Mutational analysis of a minibinder designed against a streptococcal DUF1033 family protein

Target, a DUF1033 family protein from Streptococcus: MYQVVELYGAFEPWWFLDDWKDDIIKVQHYDTFDEAMSAFKKQWTHLRVSHPFYKSRASLLAAFWDTKHQTWCDDCEESLQEYHSLALLKNWEELPEDEHQQQFERRNDPVRPLSACQLKKIG

Starting minibinder: QSKEEKVARAESLVAELRRLPPEDRPGFYQRLVAFLKEAANRSPNRLPFSRLHDEAMEIMDAQ

Computed backbone of the complex, before any changes:
């Protein structure tokens, strides 16, 4: 049994602190990996297009955010970044390594090396 | 151990992770993450531990 889980809160989905389920905003259940993966890809693509920043792991845990979306934390005395996150879980646990998908190990990182073509455009 | 002492210890552990050769990092990283989670679960302000967890993850990703 697989779960495609959407979360919204101040921490990325790979933390799994004791109260991590408090951030869950939507859960869908699937009998097979292929069904879950299809649903995950659809939502991953939607979140990728609707948020300027993301970090996504081969373990199919991903966080999407916009710097405009922050929540004041009284205990911290500062604003926390809000993350819209997505997780594909197997029996409510992280996927075993043989189900990891390397094509989802991605992030938009401004320090990523530029291609030779891109370097010529900059000068 | 106070929150400030836990943060200082976590900072020291992240610095040690960075100094370790890559082959020694996985076991140390697991213990560091366990410490960070325990501290965060018991703290009303989790942010310092979350930031140190992010830093530790970046060290592992860069190798």
């Amino acid at each position: 049994m697989y779960q495609v889980v959407e979360l919204y809160g101040a921490f990325e989905p790979w933390w799994f602190l004791d109260d991590w389920k408090d951030d869950i905003i939507k859960v869908q259940h699937y009998d097979t990996f292929d069904e879950a993966m299809s649903a995950f890809k659809k939502q991953w693509t939607h979140l990728r297009v609707s948020h300027p920043f993301y970090k996504s792991r081969a373990s199919l845990l991903a966080a999407f955010w916009d710097t405009k979306h922050q929540t004041w934390c009284d205990d911290c005395e500062e604003s926390l970044q809000e993350y819209h996150s997505l997780a594909l879980l197997k029996n409510w646990e992280e996927l075993p390594e043989d189900e990891h998908q390397q094509q989802f190990e991605r992030r938009n990182d401004p320090v990523r090396p530029l291609s030779a073509c891109q370097l010529k455009k900059i000068g | 151990q106070s929150k400030e002492e836990k943060v200082a210890r976590a900072e020291s552990l992240v610095a040690e992770l960075r100094r370790l050769p890559p082959e020694d990092r996985p076991g140390f990283y697991q213990r560091l993450v366990a410490f960070l989670k325990e501290a965060a679960n018991r703290s009303p302000n989790r942010l310092p531990f979350s930031r140190l967890h992010d830093e530790a993850m970046e060290i592992m990703d860069a190798q």

All structures and effects on binding described here were computed, and none was measured in the laboratory.

1. Mutating Arg51 to Thr in helix 3 of the binder sharply decreased predicted affinity. Arg51 had formed a salt bridge with Glu78 on a target strand, and the variant could not be placed on the target with confidence. Threonine is short and uncharged, so loss of this ion pair was a likely cause. The starting sequence remained the working design.

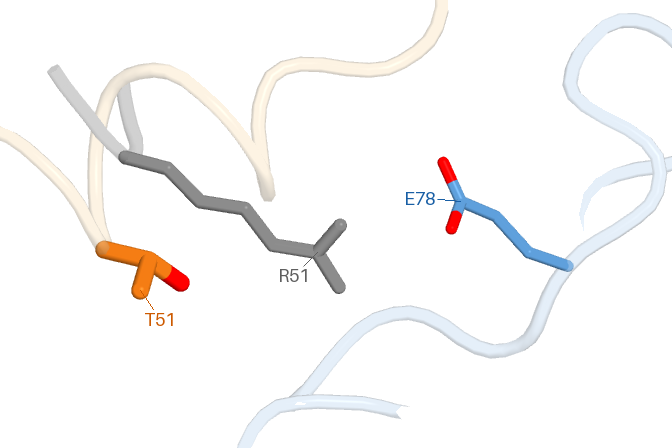
Arg51 to Thr beside target Glu78, with the old side chain in gray, the new one in orange and the target in blue. Dashes in these pictures mark polar contacts in a single prediction; only those that persist from model to model count as bonds in the text.

2. Arg18 to Glu in helix 1, together with Ser50 to Val in helix 3, gave a large predicted gain. Neither residue at position 18 made steady contact with the target. Ser50 had packed against target Phe11 and Trp15 and hydrogen-bonded to the latter, whereas valine kept only the packing. The pose shifted, so that binder Asp54 and Met57 replaced Leu36 and Lys37 against Trp15, and Asp54 moved away from the like-charged target Glu12. A nonpolar side chain plausibly suited this aromatic patch, although the two mutations were not separated. Both entered the working design.

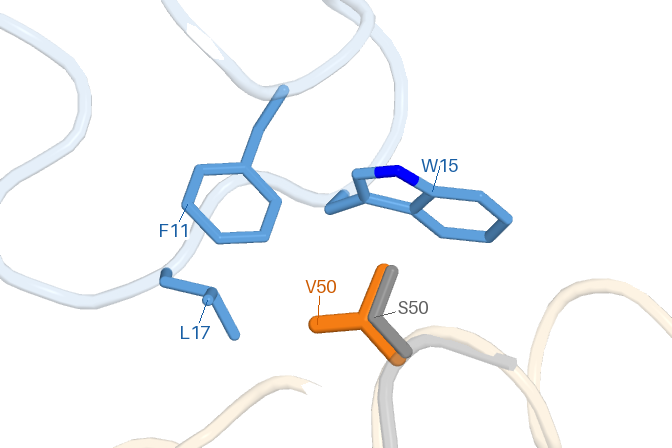
Ser50 to Val near target Phe11, Trp15 and Leu17, with the old binder laid onto the new pose.

3. The variant carrying Arg46 to Ser, in helix 3, was a much poorer predicted binder and had no reliable pose. Arginine had lain against target Phe11 and Leu17 while forming a salt bridge with Asp19. Serine offered neither the long aliphatic stem nor the charged tip for these two roles, and Arg46 was retained.

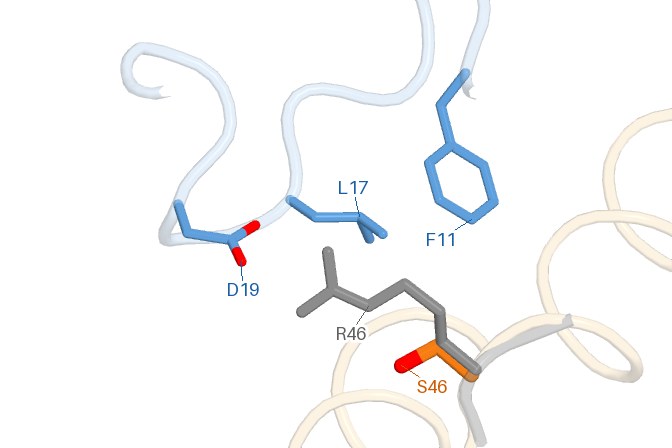
Arg46 to Ser, laid onto the earlier pose beside target Phe11, Leu17 and Asp19.

4. A variant combining Asn45 to Gln, Val50 to Ile, Arg51 to Asn and Asp54 to Tyr scored far below the working design. Asn45, in the loop before helix 3, had touched target Asp75 and Cys76 and hydrogen-bonded to the Asp75 backbone. Val50 and Asp54 had packed on the aromatic patch, and Arg51 had paired with Glu78. The new binding mode was uncertain. Removal of the Arg51 charge echoed variant 1, but the three enlarged side chains may also have fitted poorly. All four mutations were discarded.

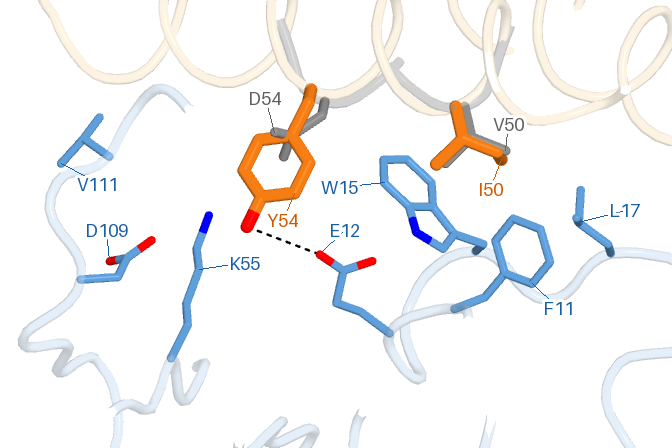
Val50 to Ile and Asp54 to Tyr, with nearby target residues including Phe11, Glu12, Trp15 and Leu17.

5. Predicted affinity decreased when Val50 to Ser was paired with His53 to Leu, also in helix 3. The restored serine touched target Phe11 but no longer reached Trp15, while leucine packed on Trp15 as histidine had. Binder Val33 gained contact with Trp15, and Asp54 left that ring and approached Glu12. The result was consistent with a preference for valine at position 50, though an effect of leucine could not be excluded. Neither mutation was kept.

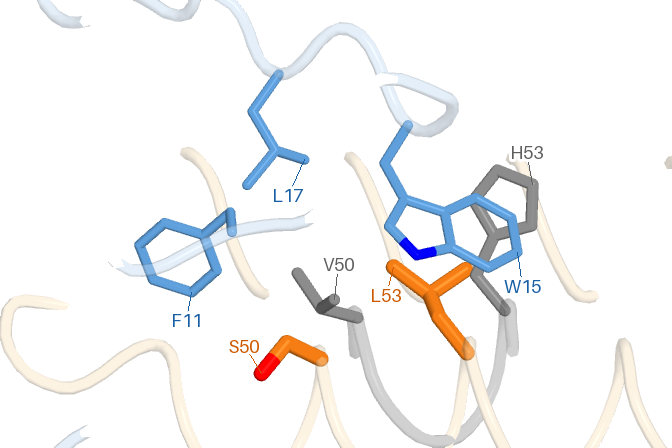
Val50 to Ser and His53 to Leu beside target Phe11, Trp15 and Leu17.

6. Changing Arg46 to Glu produced a large predicted loss, and the model found no dependable arrangement of the complex. The mutation put a negative charge where arginine had paired with target Asp19, and shortened the chain that had covered Phe11 and Leu17. Repulsion may have contributed, but variant 3 suggested that losing arginine was damaging enough. The working design was unchanged.

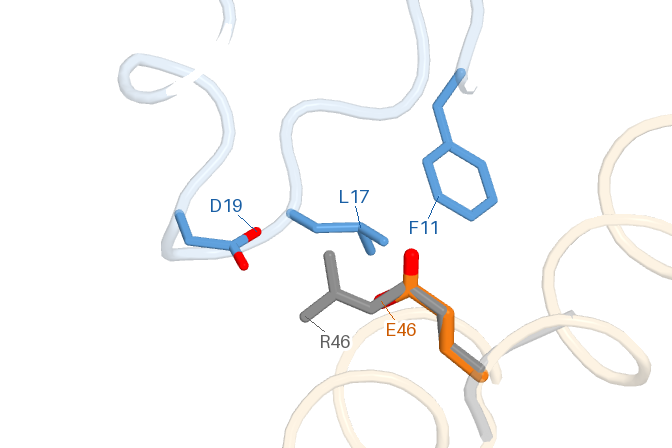
Arg46 to Glu, superimposed on the earlier pose with target Phe11, Leu17 and Asp19.

7. Glu11 to Trp, Ala40 to Ile, Leu47 to Lys and Met57 to Tyr were together expected to reduce affinity greatly. Glu11, in helix 1, had made no lasting target contact, and Ala40, in helix 2, had rested on target Leu17. In helix 3, Leu47 had packed against target Cys76, Glu78 and Leu80, and Met57 against Trp14 and Trp15. Added bulk or a charge in these packing sites could have been disruptive, but without a trustworthy pose no single mutation could be blamed. The set was dropped.

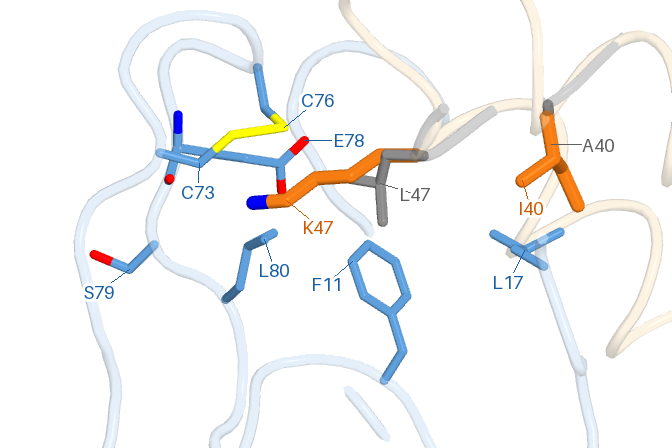
Leu47 to Lys and Ala40 to Ile, laid onto the earlier pose near target Phe11, Leu17, Cys76, Glu78 and Leu80.

8. With Arg46 to Asn, predicted affinity fell steeply and the binder's placement was again unresolved. The short, neutral amide could not reproduce the salt bridge to target Asp19 and had little nonpolar surface for Phe11 and Leu17. Together with serine and glutamate, it pointed to a need for length, positive charge or both. Arginine stayed.

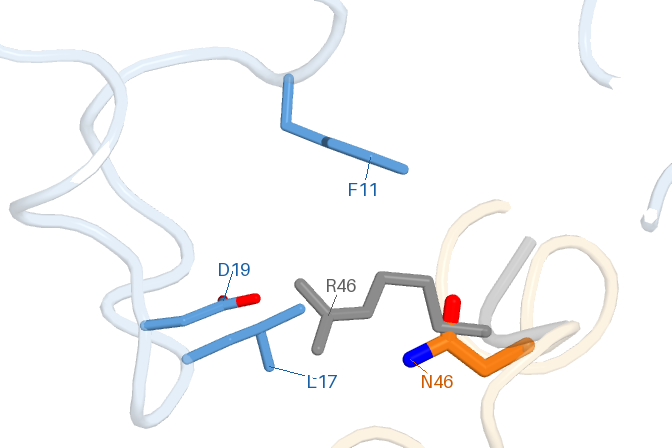
Arg46 to Asn, overlaid on the earlier pose next to target Phe11, Leu17 and Asp19.

9. Met57 to Arg yielded a poorer predicted binder. Methionine had packed on target Trp14 and Trp15, whereas the new arginine lost both contacts and lay near the target's own Arg57. Binder Asp61 also lost its salt bridge to that target residue. Exchanging hydrophobic packing for a like-charge encounter probably explained the decrease, and methionine was kept.

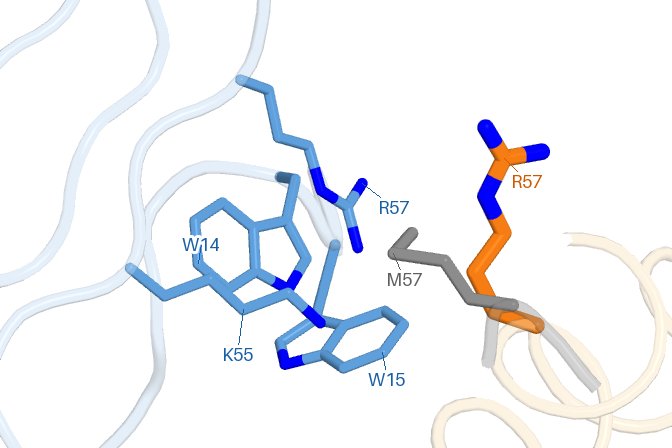
Binder Met57 to Arg among target Trp14, Trp15, Lys55 and Arg57.

10. The pair Lys37 to Val, in helix 2, and Val50 to Ala scored well below the working design, with no credible pose. Lys37 had hydrogen-bonded to the backbone of target Phe16 and packed on Leu17. A valine side chain cannot donate that bond, and alanine at position 50 offered less surface to Phe11 and Trp15. Either truncation could have mattered, and neither was carried forward.

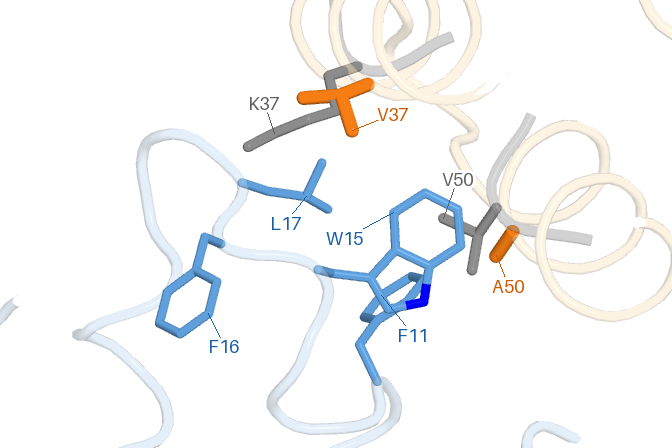
Val50 to Ala and Lys37 to Val near target Phe11, Trp15, Phe16 and Leu17.

11. Replacing Leu47 with His led to a large predicted loss. Histidine still packed on target Cys76 and Leu80, but left Glu78 and touched Ala10 and Phe11 instead. The contacts alone did not explain the size of the effect, although a flat, polar ring may have suited this site less well than a branched aliphatic chain. Leucine was retained.

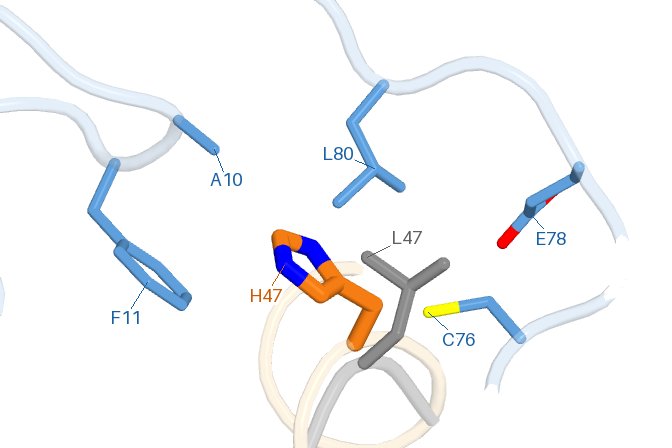
Leu47 to His with target Ala10, Phe11, Cys76, Glu78 and Leu80.

12. Mutating His53 to Met increased predicted affinity. Both side chains packed on target Trp15, and the flexible, nonpolar methionine may have fitted its indole ring better. Binder Val33 joined the packing on Trp15 and Lys37 hydrogen-bonded to its backbone, while Val50 and Asp54 lost contact with it and Ala40 left Leu17. Similar rearrangements had appeared in variant 5, so they did not by themselves account for the gain. Met53 became part of the working design.

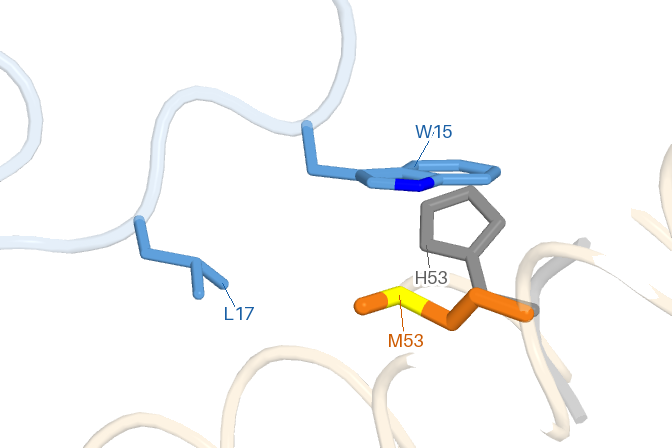
His53 to Met beside target Trp15 and Leu17.

13. Asn41 to Val, in helix 2, was expected to reduce affinity. Asparagine had both touched target Asp18 and hydrogen-bonded to its backbone, whereas valine preserved only the touch. With no other contact altered, the missing hydrogen bond was the simplest explanation. Asn41 was left in place.

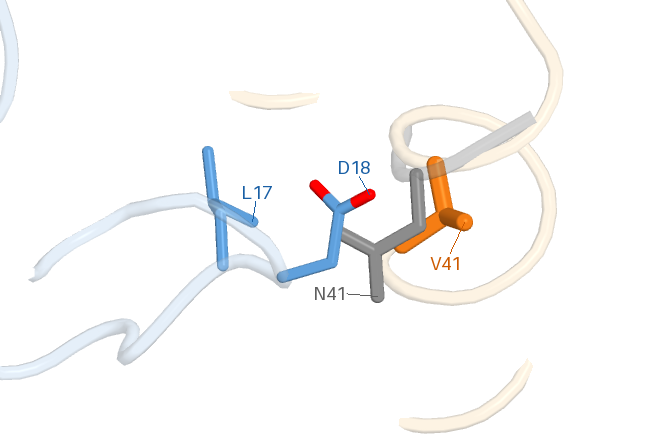
Asn41 to Val next to target Leu17 and Asp18.

14. Combining Asn45 to Phe, Val50 to Lys, Met53 to Glu and Glu55 to Ser gave a far poorer predicted binder, for which no convincing complex emerged. Asn45 had packed on target Cys76, Val50 on Phe11 and Met53 on Trp15, while Glu55, in helix 3, had only grazed Ser115. Placing two charges against the aromatic patch was a plausible cause, though it was not tested in isolation. None of the four was adopted.

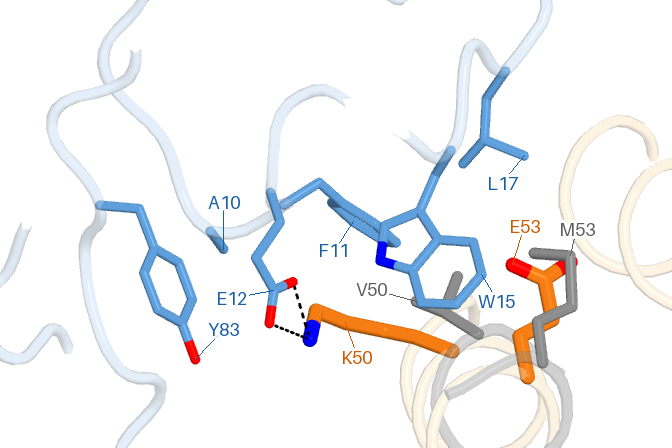
Val50 to Lys and Met53 to Glu, with surrounding target residues including Phe11, Glu12, Trp15 and Leu17.

15. Glu11 to Phe with Lys37 to Ala markedly decreased predicted affinity. Position 11 made no stable target contact before or after. Lys37 had hydrogen-bonded to the backbone of target Trp15, whereas alanine merely brushed Leu17. New packing of binder Ala40 and Asn41 on Leu17 evidently did not compensate. The lost bond was the more direct explanation, although an indirect effect of Phe11 in the binder remained possible. Both mutations were set aside.

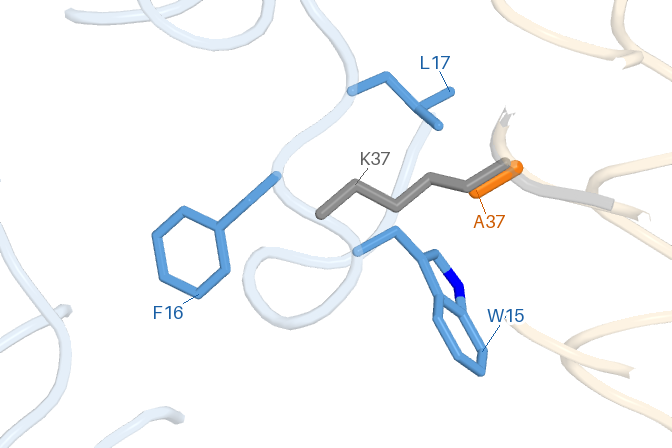
Lys37 to Ala near target Trp15, Phe16 and Leu17.

16. A variant with Ala10 to Gly, Lys37 to Arg, Pro44 to Arg and Arg51 to Lys scored above the working design. Position 10, in helix 1, stayed clear of the target. Arg37 preserved the hydrogen bond to the target Trp15 backbone, and Lys51 preserved the salt bridge to Glu78. In the loop, Pro44 had lacked a steady partner, whereas Arg44 packed on target Asp75 and formed a salt bridge with it. This added ion pair may have driven the gain, but its share could not be isolated. All four mutations were kept.

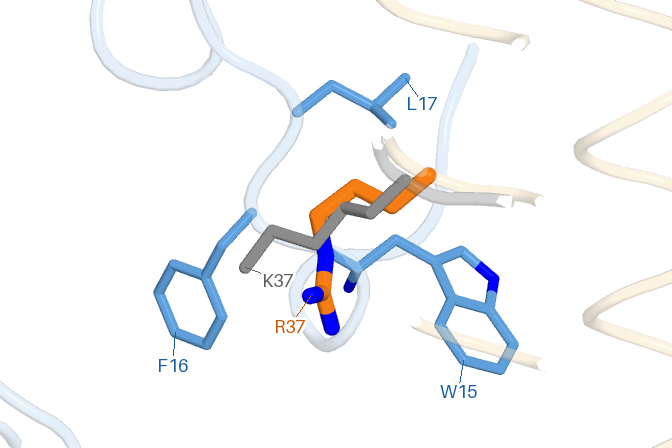
Lys37 to Arg alongside target Trp15, Phe16 and Leu17.

Variant 16 was the best design overall, with a confidently modelled interface and a large predicted gain over the start. It carried Gly10, Glu18, Arg37, Arg44, Val50, Lys51 and Met53.

Final sequence: QSKEEKVARGESLVAELERLPPEDRPGFYQRLVAFLREAANRSRNRLPFVKLMDEAMEIMDAQ

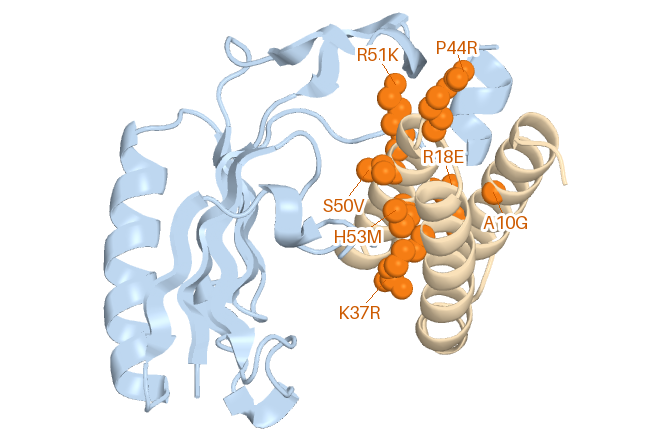
The final complex, with the target in pale blue, the binder in pale orange and side chains that differ from the start as orange spheres.

Overall, the predictions favored nonpolar side chains against the target's aromatic loop, with binder Val50 on Phe11, Val33 and Met53 on Trp15, and Met57 on Trp14 and Trp15. Leucine was preferred at position 47, against target Cys76, Glu78 and Leu80. Around this packing, they favored positive charges facing target acids: Arg46 at Asp18 and Asp19, arginine or lysine at position 51 for Glu78, and probably Arg44 at Asp75. Hydrogen-bond donors to the target backbone were also preferred, namely lysine or arginine at position 37 and asparagine at position 41. Binder Glu58 and Asp61 paired with the target's basic Lys55, Arg57 and Arg107, but were never varied. The changes to avoid, according to the predictions, were short or acidic replacements for Arg46, loss of the charge at position 51, loss of the donors at positions 37 and 41, histidine at position 47, and charged residues in place of the nonpolar contacts, particularly a positive one near target Arg57.